# Fitting a minibinder to a sugar kinase domain

The surface this binder covers runs from a helix bearing acidic side chains and a tyrosine, across neighboring strands, to several loops, one rich in glycine. It belongs to the four-carbon acid sugar kinase nucleotide binding domain-containing protein from Ferroplasma.

Target sequence: MNNMAIIIGSCTDITYRQVNYIRNNLISPVNSSTGHFNIQLFDLTGNNFAVITKKDFILSLKEYSVLVLSGGETAYTVLDNADFGYLESGPHILPLISTGIIYGGILDGKKYIIKGGSIGDESIYKKIIEYADINMR

Starting 72-residue minibinder: MLKKFIFRIPKGRILSIILYENKDVIIIEDVKGKPRKFPIYSHDEVKDLSAEEIKELLNDQFDSEVELLEVR

Backbone model:
């Protein structure tokens, strides 16, 4: 089973539209896509950011094969709390959306996608999921 | 020649973007000297940007006004 976590900590106007798109089109039971990943959205905007510092949350991320991390502060904080060693860069699939593999720590061997907070249009996560369906299974 | 940009980013960390002829290296250092590569930009994405343009990318990336410390 392929599991994907989408973890969003950025608080820009486009981010809220992107989160709404995910909820309404990509993980809704009525509107679910038929991709290869079970997708869990962690909307950490607003008052929820402290969750990424909790050990139980970081340990729960072991069940995912792909981590989509929106915002560099979000990405660094998750990875640092997982005690990562380094990131091995893979292809950049779209401008300012980086991919690769995590080496070291709790999340060793998992694939990452890091998106800048305001990067992409409201449907950008559809494109990210489609890329991962082809290239990260 | 190399080009190097050094920024202060949130939580007192230092981020360096160092452009080499054949590769990009992004180094994030804690104030206490624990550097780790954080390859969020490719060489092509930053090679032609001014320090202010890179600052704007980092402001978006870190949801914060980052501080340019040095350009070499």
């Amino acid at each position: 089973m392929n599991n994907m976590a989408i973890i969003i900590g950025s608080c820009t106007d486009i981010t809220y539209r992107q989160v709404n798109y995910i909820r309404n089109n990509l993980i809704s039971p009525v509107n679910s896509s038929t991709g290869h990943f079970n997708i869990q959205l962690f909307d950490l905007t607003g008052n929820n950011f402290a969750v990424i510092t909790k050990k139980d949350f970081i340990l729960s991320l072991k069940e995912y094969s792909v981590l989509v991390l929106s915002g560099g502060e979000t990405a660094y904080t998750v990875l640092d709390n997982a005690d990562f060693g380094y990131l091995e860069s893979g292809p950049h699939i779209l401008p300012l959306i980086s991919t690769g593999i995590i080496y070291g720590g709790i999340l060793d061997g998992k694939k990452y996608i890091i998106k800048g907070g305001s990067i992409g249009d409201e449907s950008i996560y559809k494109k990210i999921i489609e890329y991962a369906d082809i290239n990260m299974r | 020649m190399l080009k190097k940009f050094i920024f202060r980013i949130p939580k007192g960390r230092i981020l360096s973007i160092i452009l080499y002829e054949n590769k990009d290296v992004i180094i994030i250092e804690d104030v206490k000297g624990k550097p780790r590569k954080f390859p969020i930009y490719s060489h092509d994405e930053v090679k032609d940007l001014s320090a202010e343009e890179i600052k704007e990318l980092l402001n978006d990336q870190f949801d914060s006004e980052v501080e340019l410390l040095e350009v070499r």

Every structure and outcome here comes from computational prediction, not from laboratory measurement. Each candidate carries substitutions in the incumbent, the best binder so far.

## The helix face and surrounding loops

Binder R36 forms a salt bridge with target D80 and hydrogen-bonds to Y76 and the F84 backbone. Binder Q61 bonds backbone to backbone with target G72 and E73. What does R36→T/Q61→N do to binding?

It greatly impairs predicted binding, leaving no reliable pose. Threonine probably cannot match arginine's reach, though either substitution could be responsible.

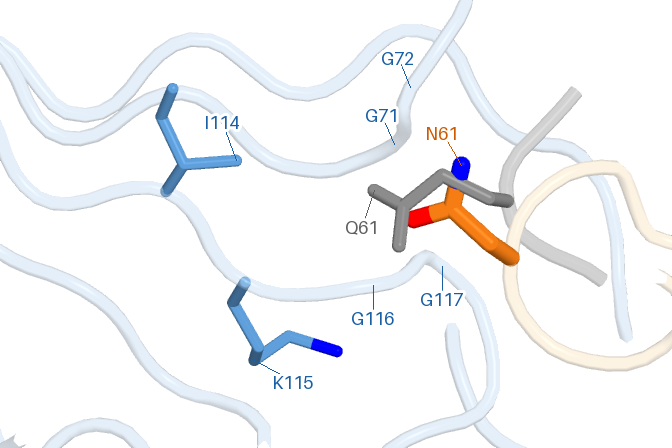
Q61→N near target G71, G72 and I114, with the old side chain gray, the new one orange and target residues blue. Each close-up shows one of several predicted models, with close polar atoms joined by dashes; the text goes by what most predictions agree on, which may be fewer bonds.

Binder K11 pairs with target E73, and binder E45 hydrogen-bonds to target H92 and the L96 backbone. Binder D60 bonds to target G117 and S118, while binder D63 rests on target S10. Is binding worse or better with K11→E/E45→D/D60→E/D63→E?

Far worse, by prediction, with no dependable placement. Putting an acid opposite target E73 is one plausible cause.

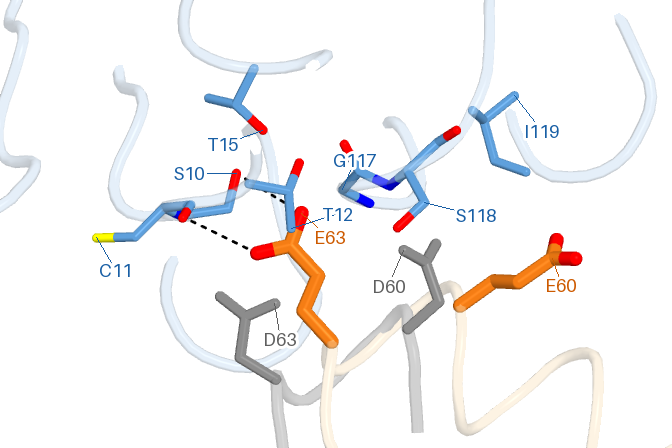
D63→E and D60→E near target S10, T12, G117 and S118.

Binder I40 and Y41 lie against target I114 and L96, respectively. If the incumbent acquires I40→V/Y41→K, which way does binding move?

Sharply downward, the prediction suggests, and the pose becomes uncertain. A smaller side chain and a charged one probably cover these hydrophobic residues poorly.

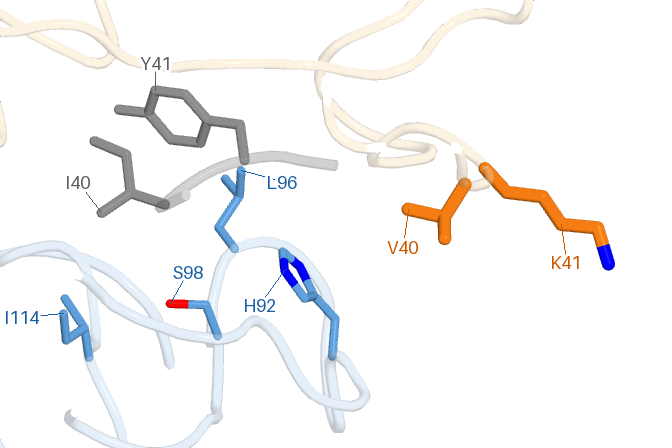
I40→V/Y41→K laid onto the incumbent's pose, near target L96 and I114.

Imagine R36→Q/D63→E, which alters the binder's partners for target D80 and S10. How does affinity compare?

Predicted affinity is lower. Binder Q36 keeps the hydrogen bonds to target Y76 and F84 but loses the salt bridge. Binder E63 bonds to target S10 and reaches T12 and G117, and binder S42 meets target H92. The lost charge pairing may outweigh these additions.

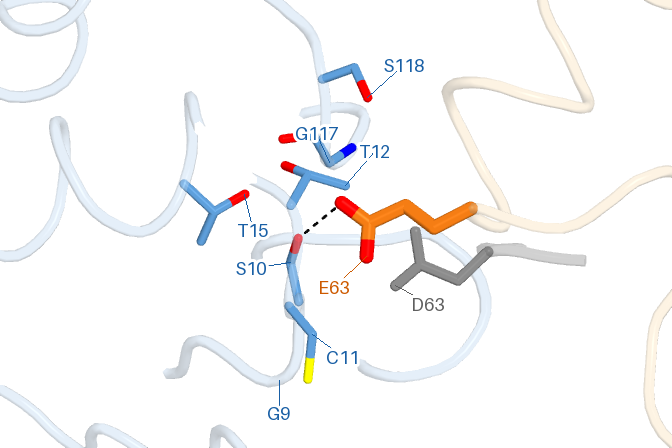
D63→E near target S10, T12 and G117.

Binder E45 touches target H92 and L96, and binder D63 touches target S10. What does E45→S/D63→H do?

It severely weakens modelled binding, and no convincing complex emerges. Serine may be too small to cover target L96, but the histidine's effect cannot be separated out.

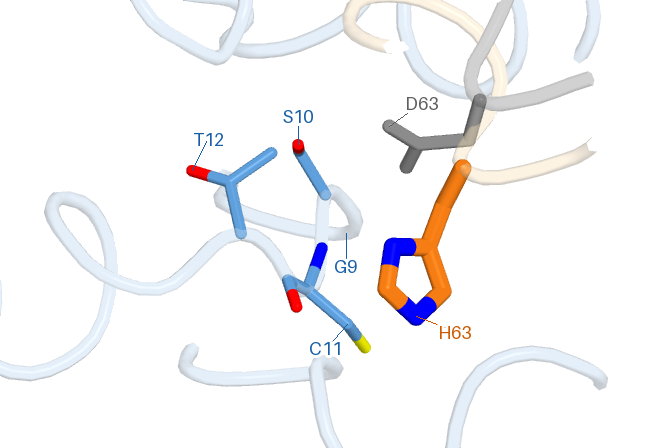
D63→H near target S10, C11 and T12.

Beside binder R36 and its bridge to target D80, binder K37 only grazes target F84 and L87. Is binding worse or better with R36→E/K37→A?

Much worse in the prediction, which cannot place the binder reliably. Glutamate at position 36 plausibly turns attraction to target D80 into repulsion.

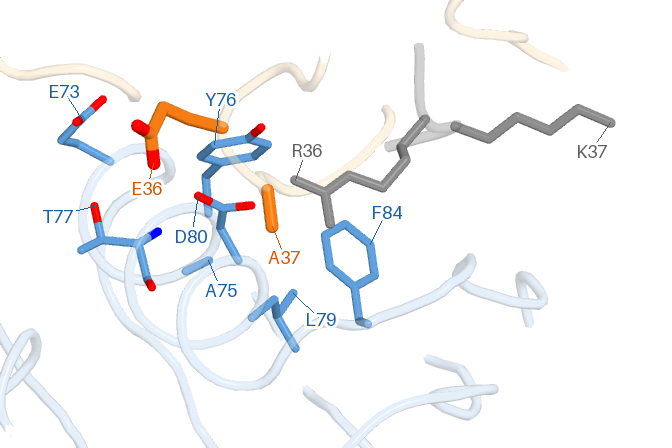
R36→E/K37→A laid onto the incumbent's pose, near target Y76, D80 and F84.

In the binder's helix, D60 hydrogen-bonds to target G117 and S118, and its neighbor Q61 sits against target G72. Should the incumbent acquire D60→S/Q61→R, where does binding go?

Predicted binding falls steeply, without a trustworthy pose. Serine may not reproduce aspartate's bonds, and arginine may crowd a close backbone approach.

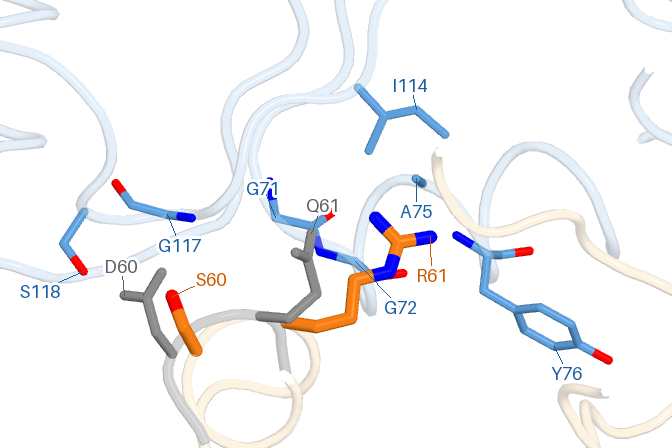
D60→S/Q61→R laid onto the incumbent's pose, near target G72, G117 and S118.

Binder R13 and R36 pair with target E73 and D80. Binder F38 nestles among target A75, Y76, L87 and I114, and binder F62 covers target G72 and E73. How does a version with R13→A/R36→Q/F38→N/F62→H compare?

Its expected affinity is far lower and its placement unresolved. Removing positive charges and hydrophobic rings together probably strips away too much of the interface.

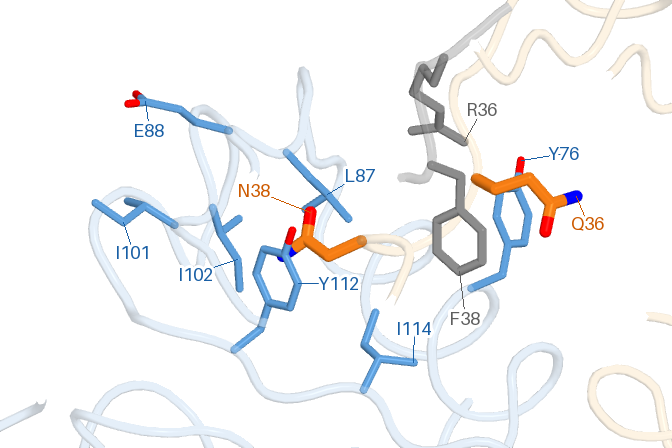
F38→N and R36→Q laid onto the incumbent's pose, near target Y76, L87 and I114.

Binder D60 holds target G117 and S118, while binder F62 lies over target G72 and E73. What does D60→Q/F62→M do to binding?

It impairs predicted binding. Binder Q60 bonds through its backbone to target G117 and touches I119, but the bonds to target S118 disappear. Binder M62 keeps only target G72. Either loss could matter.

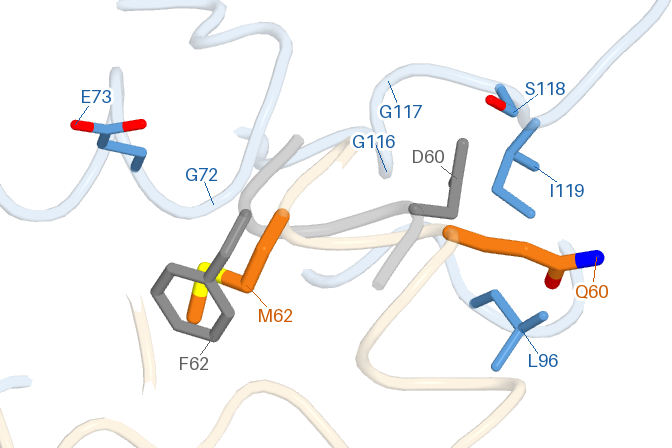
D60→Q/F62→M near target G72, E73, G117 and S118.

## The loop around target L96

Binder F5 has no lasting target contact, whereas binder E45 bonds to target H92 and the L96 backbone. Is binding worse or better with F5→Y/E45→D?

Far better, as computed, and this candidate becomes the incumbent. Binder D45 keeps its hold on target L96 but releases H92, which binder S42 now touches. Binder F38 trades target I114 for F84, and binder D60 adds target G116. The shorter acid may let the binder settle differently, though its Y5, still without steady contact, could contribute indirectly.

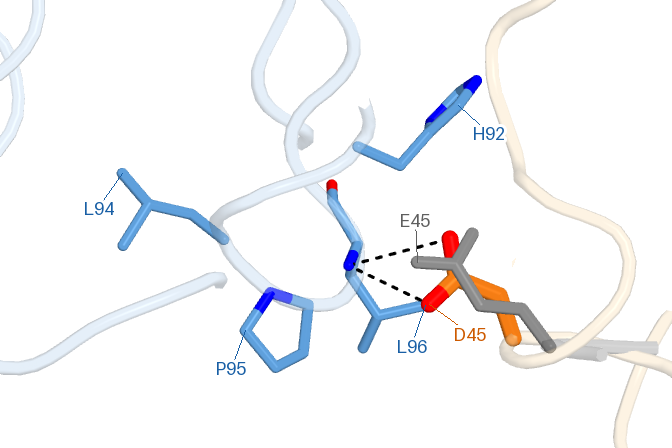
E45→D near target H92, P95 and L96.

Binder I6 makes no consistent contact, and binder D45 bonds to the target's L96 backbone. If the incumbent acquires I6→K/D45→L, which way does binding move?

Upward in the prediction, so both substitutions carry forward. Binder L45 gives up the hydrogen bond and lies against target P95 and L96, while binder K6 finds no steady partner. Binder I28 meets target Y76 and binder F38 regains target I114, although binder D60 loses its bond to target G117. Hydrophobic packing may compensate for the lost bonds.

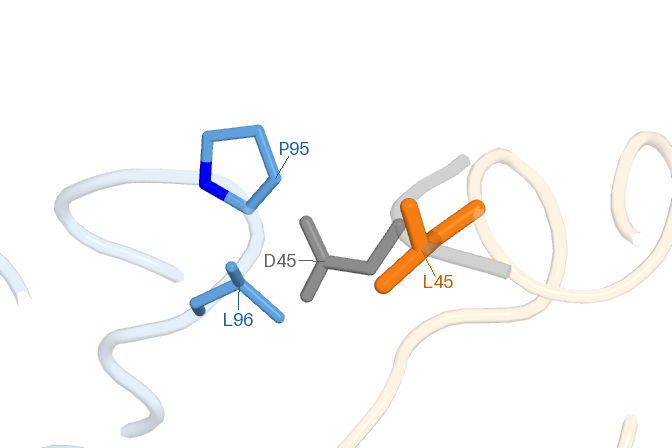
D45→L beside target P95 and L96.

Binder K4, D24 and P35 have no regular target partners, and binder L45 covers target P95 and L96. Imagine K4→E/D24→V/P35→K/L45→D: how does affinity compare?

Predicted affinity is higher, making this the incumbent. Binder D45 restores the bond to target L96, and binder D60 and Q61 recover bonds to target G117 and E73, respectively. An earlier incumbent also has D45, so the advance over that design points to positions 4, 6, 24 and 35 as a group. Direct contacts do not explain their effect.

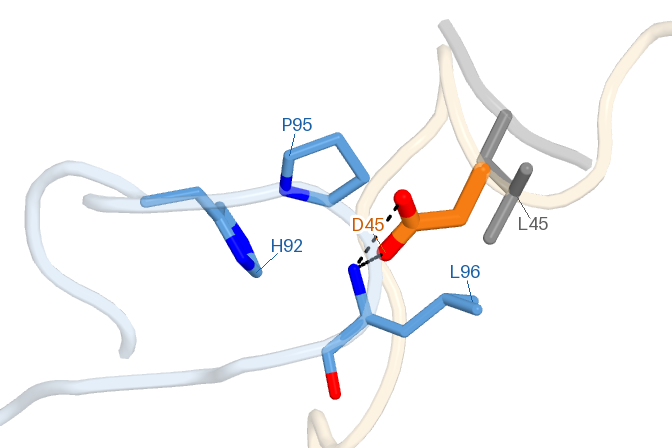
L45→D near target H92, P95 and L96.

## The acidic side chains and the glycine-rich loop

Binder K11 pairs with target E73, and binder I28 leans on target Y76. What does K11→R/I28→H do?

It leaves predicted binding about unchanged, and the incumbent stays. Binder R11 keeps the salt bridge and binder H28 keeps the packing, suggesting that either positive side chain serves at position 11.

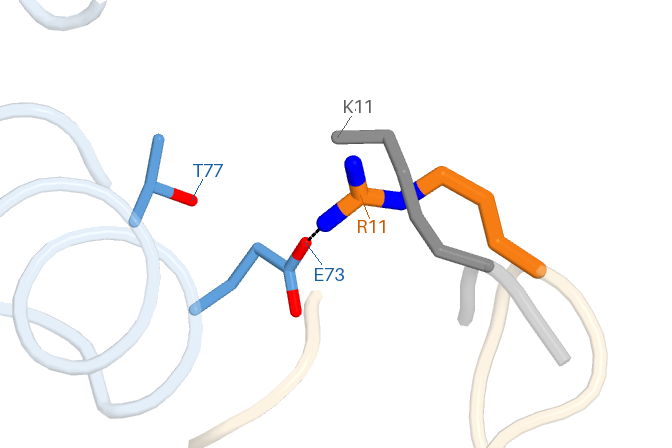
K11→R near target E73 and T77.

Binder R36 engages target Y76, D80, F84 and G85, while binder D60 fits against target G116 through S118. Is binding worse or better with R36→V/D60→L?

The modelled binding is far worse. Binder V36 merely touches target F84, although binder K34 picks up target D80. Binder L60 lies on target S118 and I119 and bonds to that loop only through its backbone. Hydrophobic contact seems a poor replacement for the polar side chains' bonds.

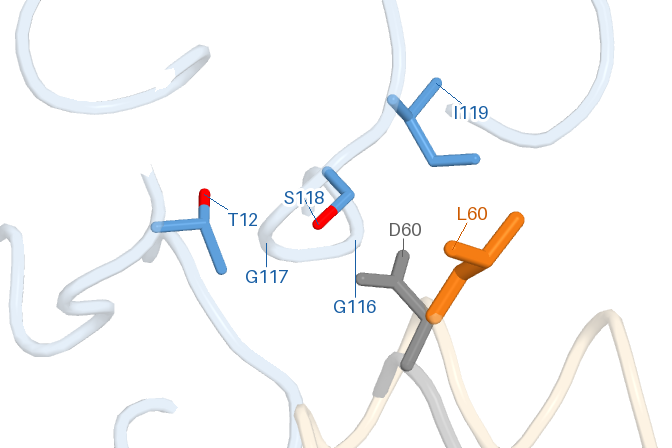
D60→L near target G117, S118 and I119.

Binder R36 bridges to target D80 and bonds to Y76, and binder D45 bonds to target L96. With R36→K/D45→V, which direction does binding take?

Downward, according to the prediction. Binder K36 retains target F84 and G85 but loses Y76 and D80, while binder V45 contacts target P95 and L96 without a hydrogen bond. Leucine makes the same exchange at position 45 in an improved candidate, so losing arginine's forked, hydrogen-bonding tip is the likelier cause.

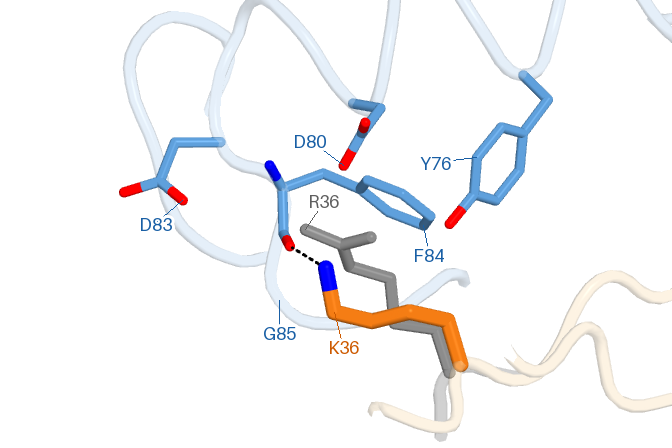
R36→K near target Y76, D80 and F84.

Binder P39 rests on target L87 and S89, and binder D60 bonds to target G117 and S118. How does a version differing only by P39→K/D60→T compare?

Its computed affinity is much lower. Binder K39 keeps only target S89, and binder T60 touches target S118 and I119 without hydrogen bonds. Reduced strand packing and lost loop bonds may both contribute.

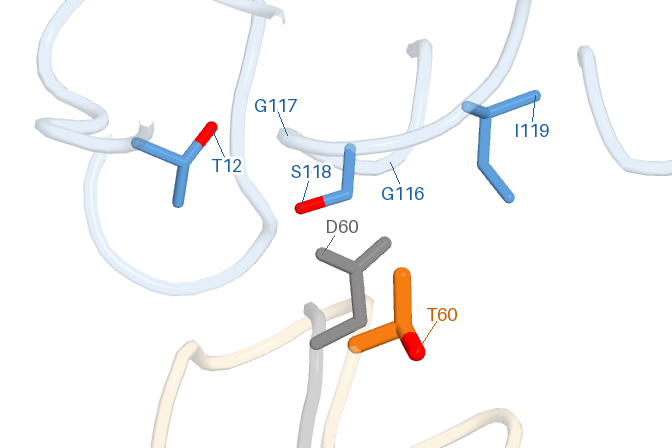
D60→T near target G117, S118 and I119.

## The whole interface

The best design overall carries K4→E/F5→Y/I6→K/D24→V/P35→K/E45→D and is predicted to bind far better than the start, with a confidently modelled interface. Of these positions, only 45 steadily touches the target.

Final sequence: MLKEYKFRIPKGRILSIILYENKVVIIIEDVKGKKRKFPIYSHDDVKDLSAEEIKELLNDQFDSEVELLEVR

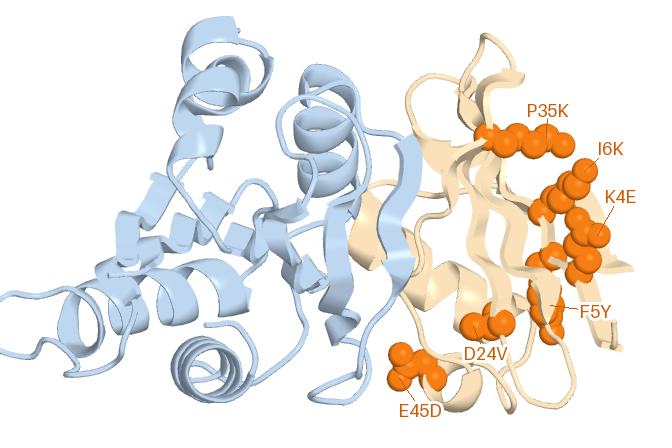
The final complex, with the target pale blue, the binder pale orange and side chains that differ from the start as orange spheres.

Along the target's helix, the predictions favor positive charge: lysine or arginine at binder position 11 and arginine at 13 facing target E73, and arginine at binder position 36 reaching target Y76 and D80. At the glycine-rich loop they favor binder D60, whose short acidic side chain suits backbone amides and a serine hydroxyl. Every candidate replacing binder R36 or D60 fares worse, though always with other substitutions present.

Between these sites, the favored designs keep binder F38, P39, I40, Y41 and L57 as hydrophobic cover for target Y76, L87, I114 and L96, with binder Q61 and F62 close against target G72. Binder position 45 is more flexible, with aspartate in the best design and leucine tolerated. The predictions argue against acids facing target E73 or D80, against smaller or more polar replacements in the hydrophobic cover, and against trading the polar bonds of binder R36 and D60 for packing alone.